# Mutating a nanobody against a cyclophilin-like protein

The target is a cyclophilin-like domain-containing protein from the Terrabacteria group.

Target sequence: MRLRVVIGDTTLTGRLFDNATARDLASQLPMTLTFGDLHGVEKGAPLPRKLSVDGMPAGDDPQVGDLGYWAPDGNLVLYYGDVAYWNGIMRIGHLDGDMDALATLSGDFSATVELVG

Starting nanobody, numbered sequentially rather than by an antibody scheme: QVQLVESGGGLVQAGGSLRLSCAASGSIDRLFVMGWYRQAPGKQRELVAAILVKGKTNYADSVKGRFTISRGNAKNTVYLQMNSLSVEDTAVYYCAALEYGSGRGISDPDSYDYWGQGTQVTVSS

Computed backbone of the complex, before any changes:
Amino acid sequence: MRLRVVIGDTTLTGRLFDNATARDLASQLPMTLTFGDLHGVEKGAPLPRKLSVDGMPAGDDPQVGDLGYWAPDGNLVLYYGDVAYWNGIMRIGHLDGDMDALATLSGDFSATVELVG
Amino acid sequence: QVQLVESGGGLVQAGGSLRLSCAASGSIDRLFVMGWYRQAPGKQRELVAAILVKGKTNYADSVKGRFTISRGNAKNTVYLQMNSLSVEDTAVYYCAALEYGSGRGISDPDSYDYWGQGTQVTVSS
Repeated sequence: MRLRVVIGDTTLTGRLFDNATARDLASQLPMTLTFGDLHGVEKGAPLPRKLSVDGMPAGDDPQVGDLGYWAPDGNLVLYYGDVAYWNGIMRIGHLDGDMDALATLSGDFSATVELVG
Repeated sequence: QVQLVESGGGLVQAGGSLRLSCAASGSIDRLFVMGWYRQAPGKQRELVAAILVKGKTNYADSVKGRFTISRGNAKNTVYLQMNSLSVEDTAVYYCAALEYGSGRGISDPDSYDYWGQGTQVTVSS
């Protein structure tokens, strides 16, 4: 399942994984969300509701470029640095290419998340 | 519950060096960032340096090249090596730590869950 994240003139493309949390996100797309930086290694946006975590592991160690869900707060997360393993992280997708465009954004930004095709 | 204990403060001549230590104890498994803030009289508390669990560091512009944050062997201790000190570095230095999932940036003191009592650093001319 292909997706894109549109930030002004920049488009990041990627895929959603085949898991319950990713499918629940996809059922609500497209969405426009406000992202803010978290710790200099991730960008997070609150979702309008919490997603299902049925069948998901307790946590994960996301890779740079992953799309994730932070279950305790109900946030969609774009990882652009290394955060280690934490309970509550759900890996739900992966963005193509390098994350330099995310790493250079300062402050809050609006992005549209949508399925492709 | 996490307790942070600073040590290593004191009086030092301008141009000198000092090394601060912070030891964390208690329920430390969820700590994601440890760092140092400082507060001079009449000023707001400001970030000096922070280190993430995977080793990424962040420094205030005013200390870059002079100060180095590092992590001890046991991972529950951080150090601040302060070189080329000047009178403008005089402040109370606080160790601070935050757990993963705190929603603000590492430069926002409101993001930090735990604070030490502080150690005085005084730089004489």

All structures and outcomes here are computed rather than measured, so real binding may differ.

1. What does G101V do in the nanobody's CDR3 loop? Prediction: it is computed to be strongly unfavorable. Gly101 only grazes the target's Trp70 and Asp73, yet with valine no reliable complex emerges. The loop may need glycine's small size or backbone flexibility here. The starting design remains the incumbent, the best so far.

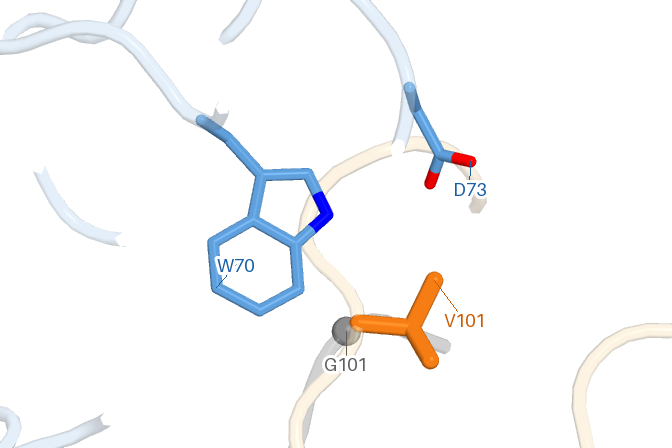
G101V beside target Trp70 and Asp73, with the old side chain gray, the new one orange and target residues blue. In every panel, a dashed line is a polar contact in that particular model; the text follows the consensus of the predictions, so the two can differ.

2. How does R104Y, further along CDR3, fare? Prediction: it is computed to be about neutral. Arginine brushes the target's His39 and tyrosine brushes its Leu38, so neither engages much. The incumbent stays.

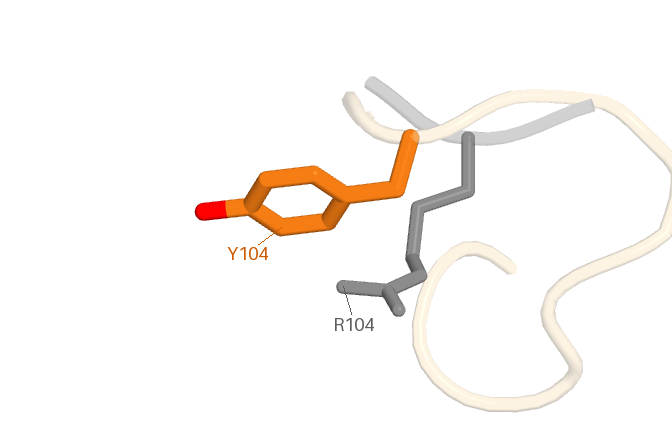
R104Y, with no target residue near enough to be drawn.

3. What happens with Y100I in CDR3? Prediction: it is predicted to diminish binding sharply. Tyr100 hydrogen-bonds to the target's Glu42 and rests against its Trp70, Trp86 and Ile89. Isoleucine is hydrophobic but has neither ring nor hydroxyl, which may be why the mutant cannot be placed with confidence.

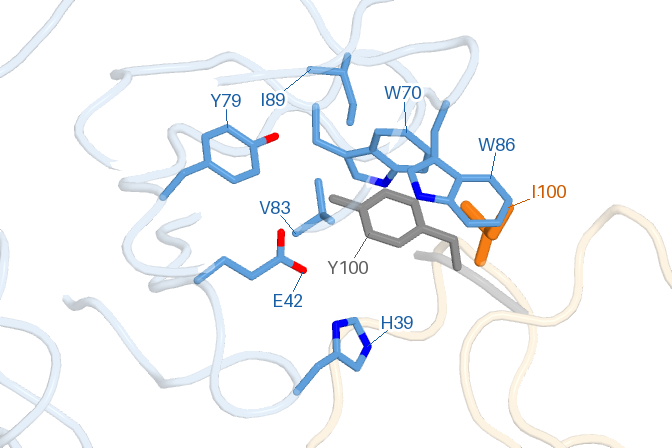
Y100I overlaid on the incumbent's pose, among target residues including Glu42, Trp70, Trp86 and Ile89.

4. What about I106D and S107T together in CDR3? Prediction: the pair is computed to be favorable, and this mutant becomes the incumbent. Asp106 keeps isoleucine's contact with target His39, though it brings a like charge near target Asp37. Residue 107 makes no lasting contact in either form. In CDR1, Phe32 shifts from the target's His39 to its Leu38 and Val41, and Val33 takes up His39. The binder's Lys56 loses a hydrogen bond to the backbone of target Gly40. The gain may come from this resettling, but neither mutation can be credited alone.

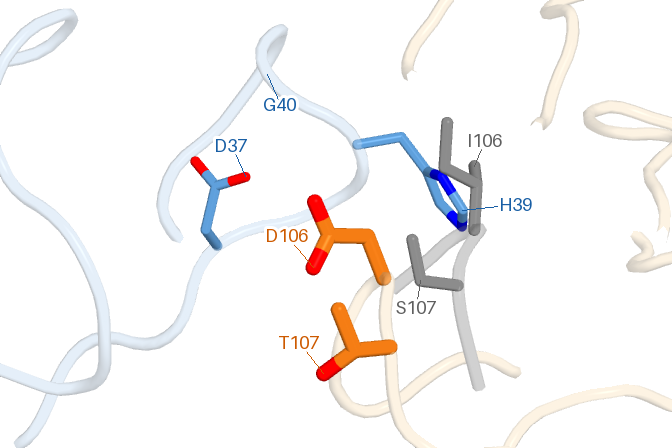
I106D and S107T with target Asp37, His39 and Gly40.

5. Does L98I, a swap of isomers in CDR3, matter? Prediction: it is predicted to diminish binding. Leu98 lightly touches the target's Leu38 and His39. Isoleucine presses more firmly on His39, while the binder's Asp106 loses that contact and moves away from target Asp37. Branching closer to the backbone may nudge the loop out of place.

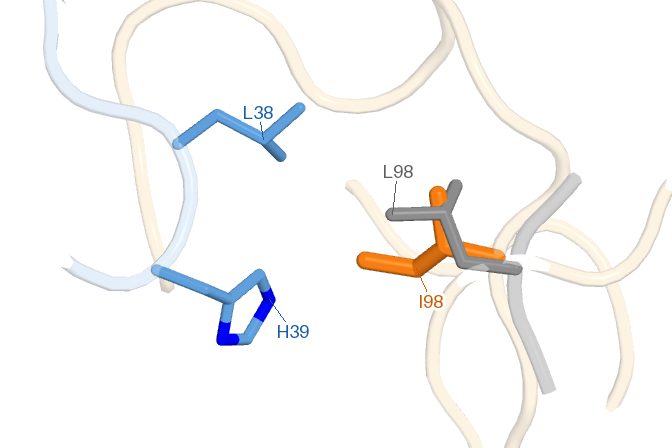
L98I next to target Leu38 and His39.

6. What does R104Y do now that Asp106 and Thr107 are present? Prediction: this time it is predicted to boost binding, and it is carried forward. Arg104 only skims target Asp37, whereas Tyr104 lies across the target's strand residues Gly36, Asp37, Leu38, Glu42 and Gly44 and hydrogen-bonds to Glu42. Glycines leave a strand's backbone exposed, which suits a flat ring. Since the same mutation was neutral earlier, the changes at 106 and 107 probably bring this patch within reach.

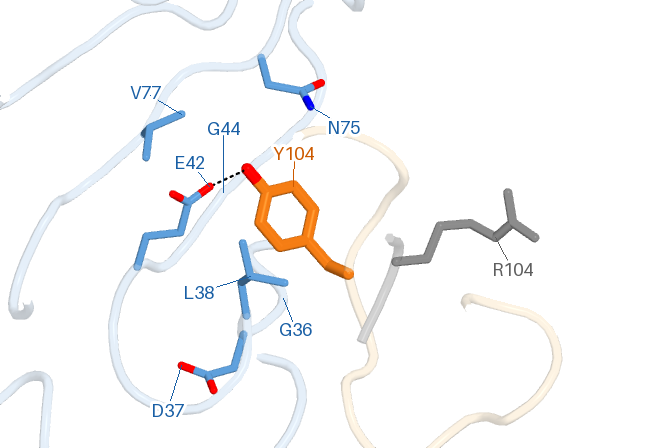
R104Y with target residues including Gly36, Asp37, Leu38, Glu42 and Gly44.

7. How does a polar side chain do in G101N? Prediction: the mutation is computed to be unfavorable. In the incumbent, the backbone of Gly101 hydrogen-bonds to target Trp70. Asparagine leans on that tryptophan but loses the bond. As with valine, a side chain seems to disturb a loop shape that glycine allows.

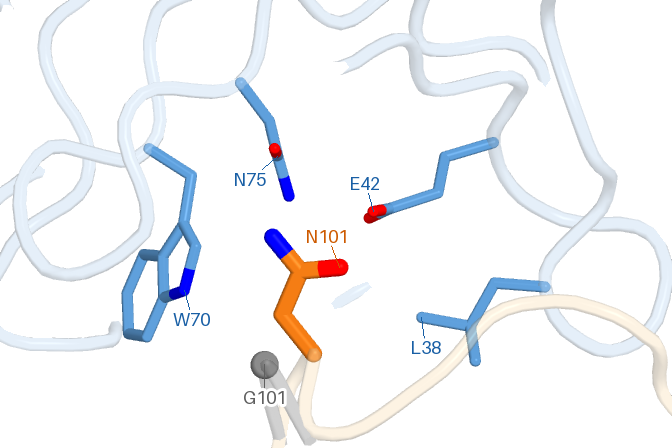
G101N amid target Leu38, Glu42, Trp70 and Asn75.

8. What comes of L52S in CDR2? Prediction: it is computed to be favorable and joins the incumbent. Leu52 sits against the target's His39 and Val41, while Ser52 instead makes a backbone hydrogen bond to His39. The binder's Lys56 gains its own backbone bond and packing with that histidine, although its Tyr112 loses a hydrogen bond there. The smaller residue plausibly lets the CDR2 backbone approach the target loop.

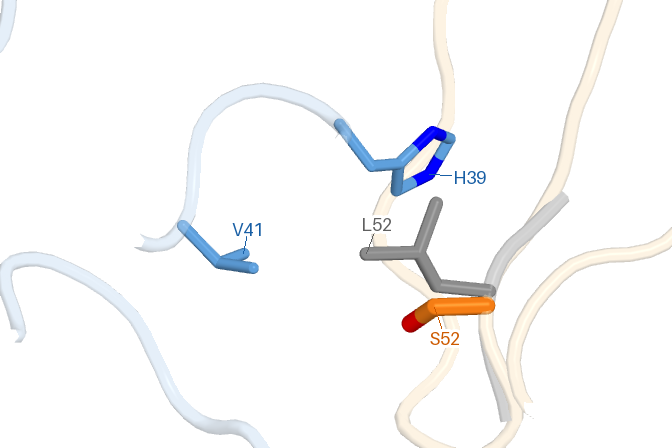
L52S alongside target His39 and Val41.

9. What if I51H in CDR2 is combined with D106Y in CDR3? Prediction: together they are predicted to diminish binding. Residue 51 hardly reaches target His39 either way. Tyr106 contacts His39 and removes the like charge near target Asp37, but gives up the backbone-to-backbone hydrogen bond that Asp106 now makes with it. New hydrogen bonds from the binder's Asn58 to His39 apparently do not compensate. Either mutation could be responsible.

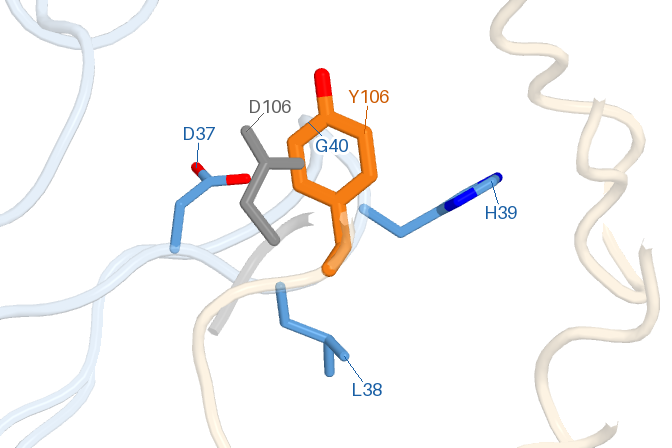
D106Y with target Asp37, Leu38, His39 and Gly40.

10. What is the effect of A50Q in CDR2? Prediction: it is computed to be unfavorable. Glutamine makes full contact with target His39, which alanine scarcely reaches. Meanwhile the binder's Asp106 trades its backbone bond with target Asp37 for contacts with target Leu38 and His39. The added bulk may shift the target loop and spoil that backbone pairing.

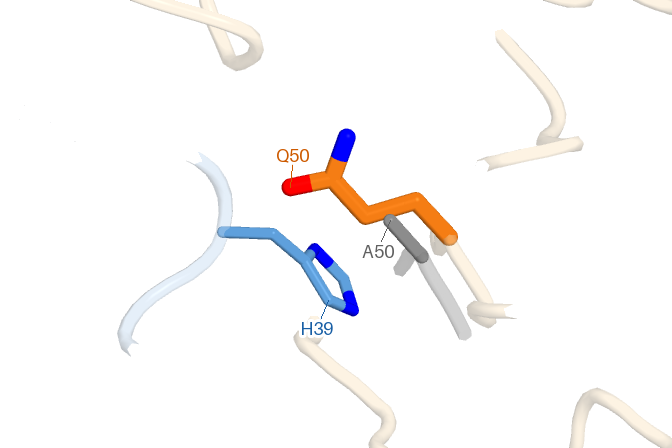
A50Q beside target His39.

11. How do F32E in CDR1 and V53A in CDR2 fare as a pair? Prediction: they are predicted to diminish binding greatly. Phe32 nestles among the target's Leu38, Val41, Val83 and Trp86, while Val53 just grazes its Ala84 and Trp86. The mutant has no dependable binding mode. Placing a charge in that hydrophobic patch is the likelier cause, though the mutations are not tested separately.

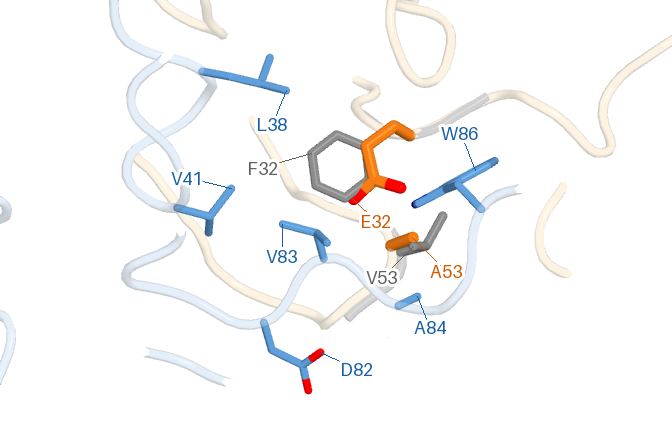
F32E and V53A overlaid on the incumbent's pose, with target residues including Leu38, Val41, Val83, Ala84 and Trp86.

12. And I51T in CDR2 with G101D in CDR3? Prediction: this combination is computed to be highly unfavorable. Ile51 has only a marginal contact with target His39, and Gly101 supplies the backbone bond to target Trp70. With both replaced, no convincing complex forms. That fits the other substitutions at 101, but Thr51 may contribute.

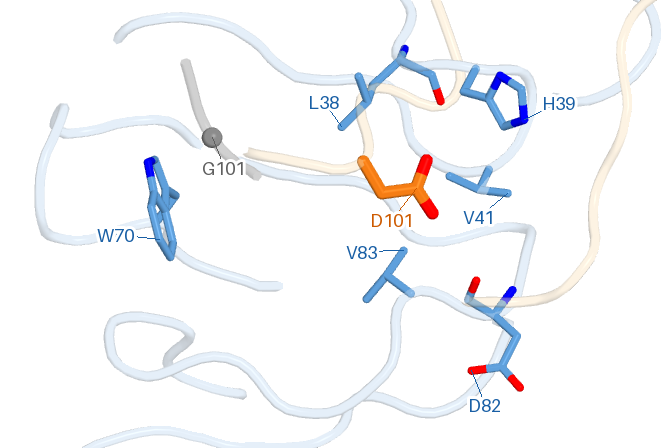
G101D overlaid on the incumbent's pose, with target residues including Leu38 and Trp70.

13. What does Y104V change? Prediction: it is predicted to diminish binding. Tyr104 covers the target's strand patch, reaches its Asn75 and hydrogen-bonds to its Glu42. Valine holds no stable contact, presumably because it is too short, and it has no hydroxyl to offer.

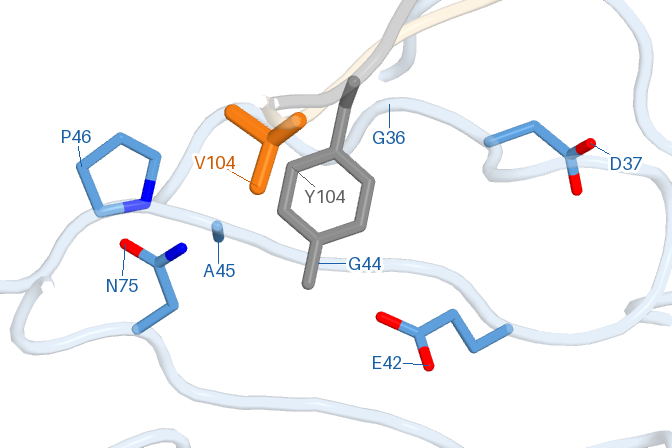
Y104V with target residues including Gly36, Asp37, Glu42, Gly44 and Asn75.

14. Where does N58F in CDR2 lead? Prediction: it is computed to be very unfavorable. Asn58 sits at the edge of target His39, and phenylalanine finds no consistent partner. The cost appears indirect: the backbone bonds from binder Ser52 to target His39 and from binder Asp106 to target Asp37 both disappear.

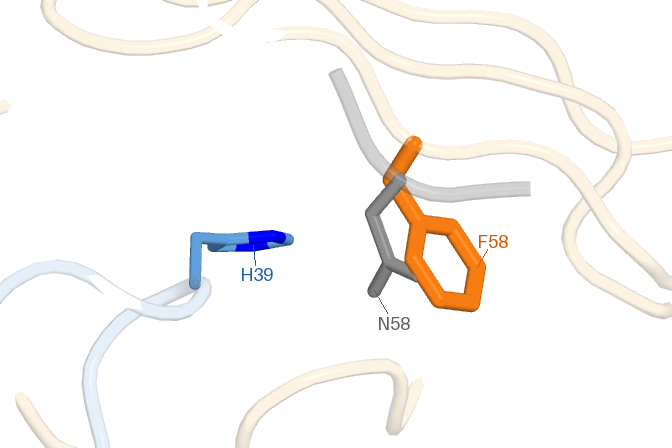
N58F near target His39.

15. How does a negative charge do in A50E? Prediction: the mutation is predicted to diminish binding substantially. Where alanine only brushes target His39, glutamate lies against it and forms a hydrogen bond. However, the binder's Ser52 and Lys56 lose their backbone bonds to that histidine. As with glutamine, a longer side chain seems to win its own contact at the expense of backbone bonds elsewhere.

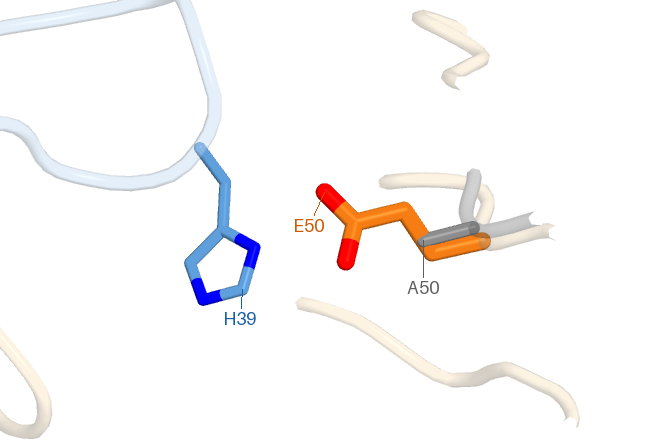
A50E beside target His39.

16. What is the outcome of Y100L? Prediction: it is computed to be strongly unfavorable. Tyr100 is by now surrounded by the target's Leu38, Glu42, Trp70, Val83, Trp86 and Ile89, and hydrogen-bonds to its Glu42 and Tyr79. Leucine, like isoleucine, yields no trustworthy pose, suggesting that hydrophobicity alone does not satisfy this pocket.

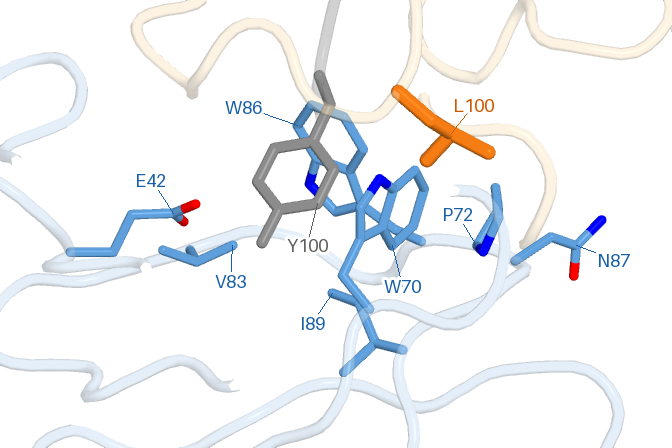
Y100L overlaid on the incumbent's pose, among target residues including Glu42, Trp70, Val83, Trp86 and Ile89.

17. What do F32V in CDR1 and K56T in CDR2 do together? Prediction: they are predicted to diminish binding severely. Phe32 fills the target's hydrophobic patch, while Lys56 lies along target His39 and Val41 and bonds to His39 through its backbone. The mutant cannot be positioned reliably. Both replacements are shorter and branch near the backbone, so either or both may fit poorly.

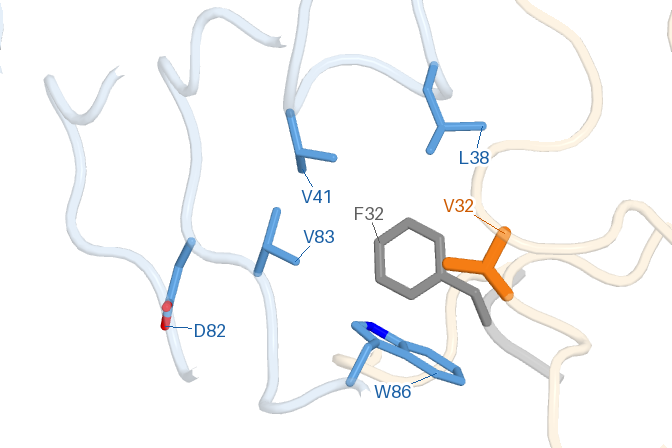
F32V overlaid on the incumbent's pose, with target Leu38, Val41, Asp82, Val83 and Trp86.

The best design overall is mutant 8, which carries L52S, R104Y, I106D and S107T. It is predicted to bind far better than the starting nanobody, and its interface is modelled with confidence.

Final sequence: QVQLVESGGGLVQAGGSLRLSCAASGSIDRLFVMGWYRQAPGKQRELVAAISVKGKTNYADSVKGRFTISRGNAKNTVYLQMNSLSVEDTAVYYCAALEYGSGYGDTDPDSYDYWGQGTQVTVSS

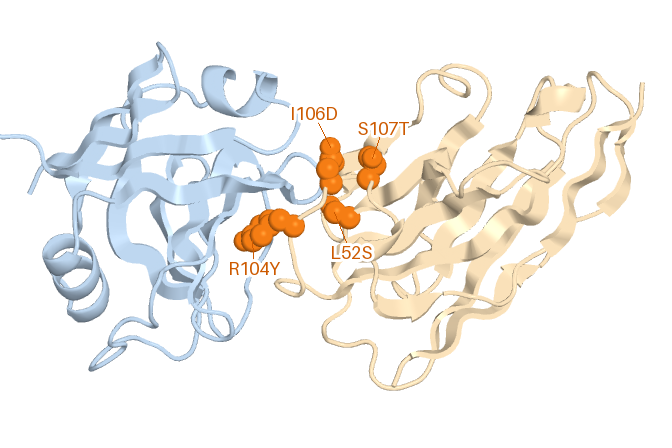
The whole final complex, with the target pale blue, the binder pale orange and side chains that differ from the start as orange spheres.

For this target, the predictions favor a binder anchored by aromatic side chains. Phe32 covers the hydrophobic patch of target Leu38, Val41, Val83 and Trp86. Tyr100 fills the pocket by target Trp70 and Trp86, and Tyr104 lies over target Gly36 and Gly44, with both tyrosines hydrogen-bonding to target Glu42. The benefit of Tyr104 appears only once Asp106 and Thr107 are in place.

Around these anchors, the predictions favor backbone hydrogen bonds: binder Ser52 and Lys56 to target His39, binder Gly101 to target Trp70, and binder Gly105 and Asp106 to target Asp37. That goes with keeping Ala50, Ser52 and Gly101 small. The binder's Lys54 also retains a salt bridge to target Asp82, though no mutant tests its value.

The predictions argue against aliphatic replacements for the binder's Tyr100 or Tyr104, a side chain at 101, longer residues at 50, isoleucine at 98, phenylalanine at 58 and, probably, losing the ring at 32. A new side-chain contact with target His39 tends to be a poor trade when it costs a backbone hydrogen bond.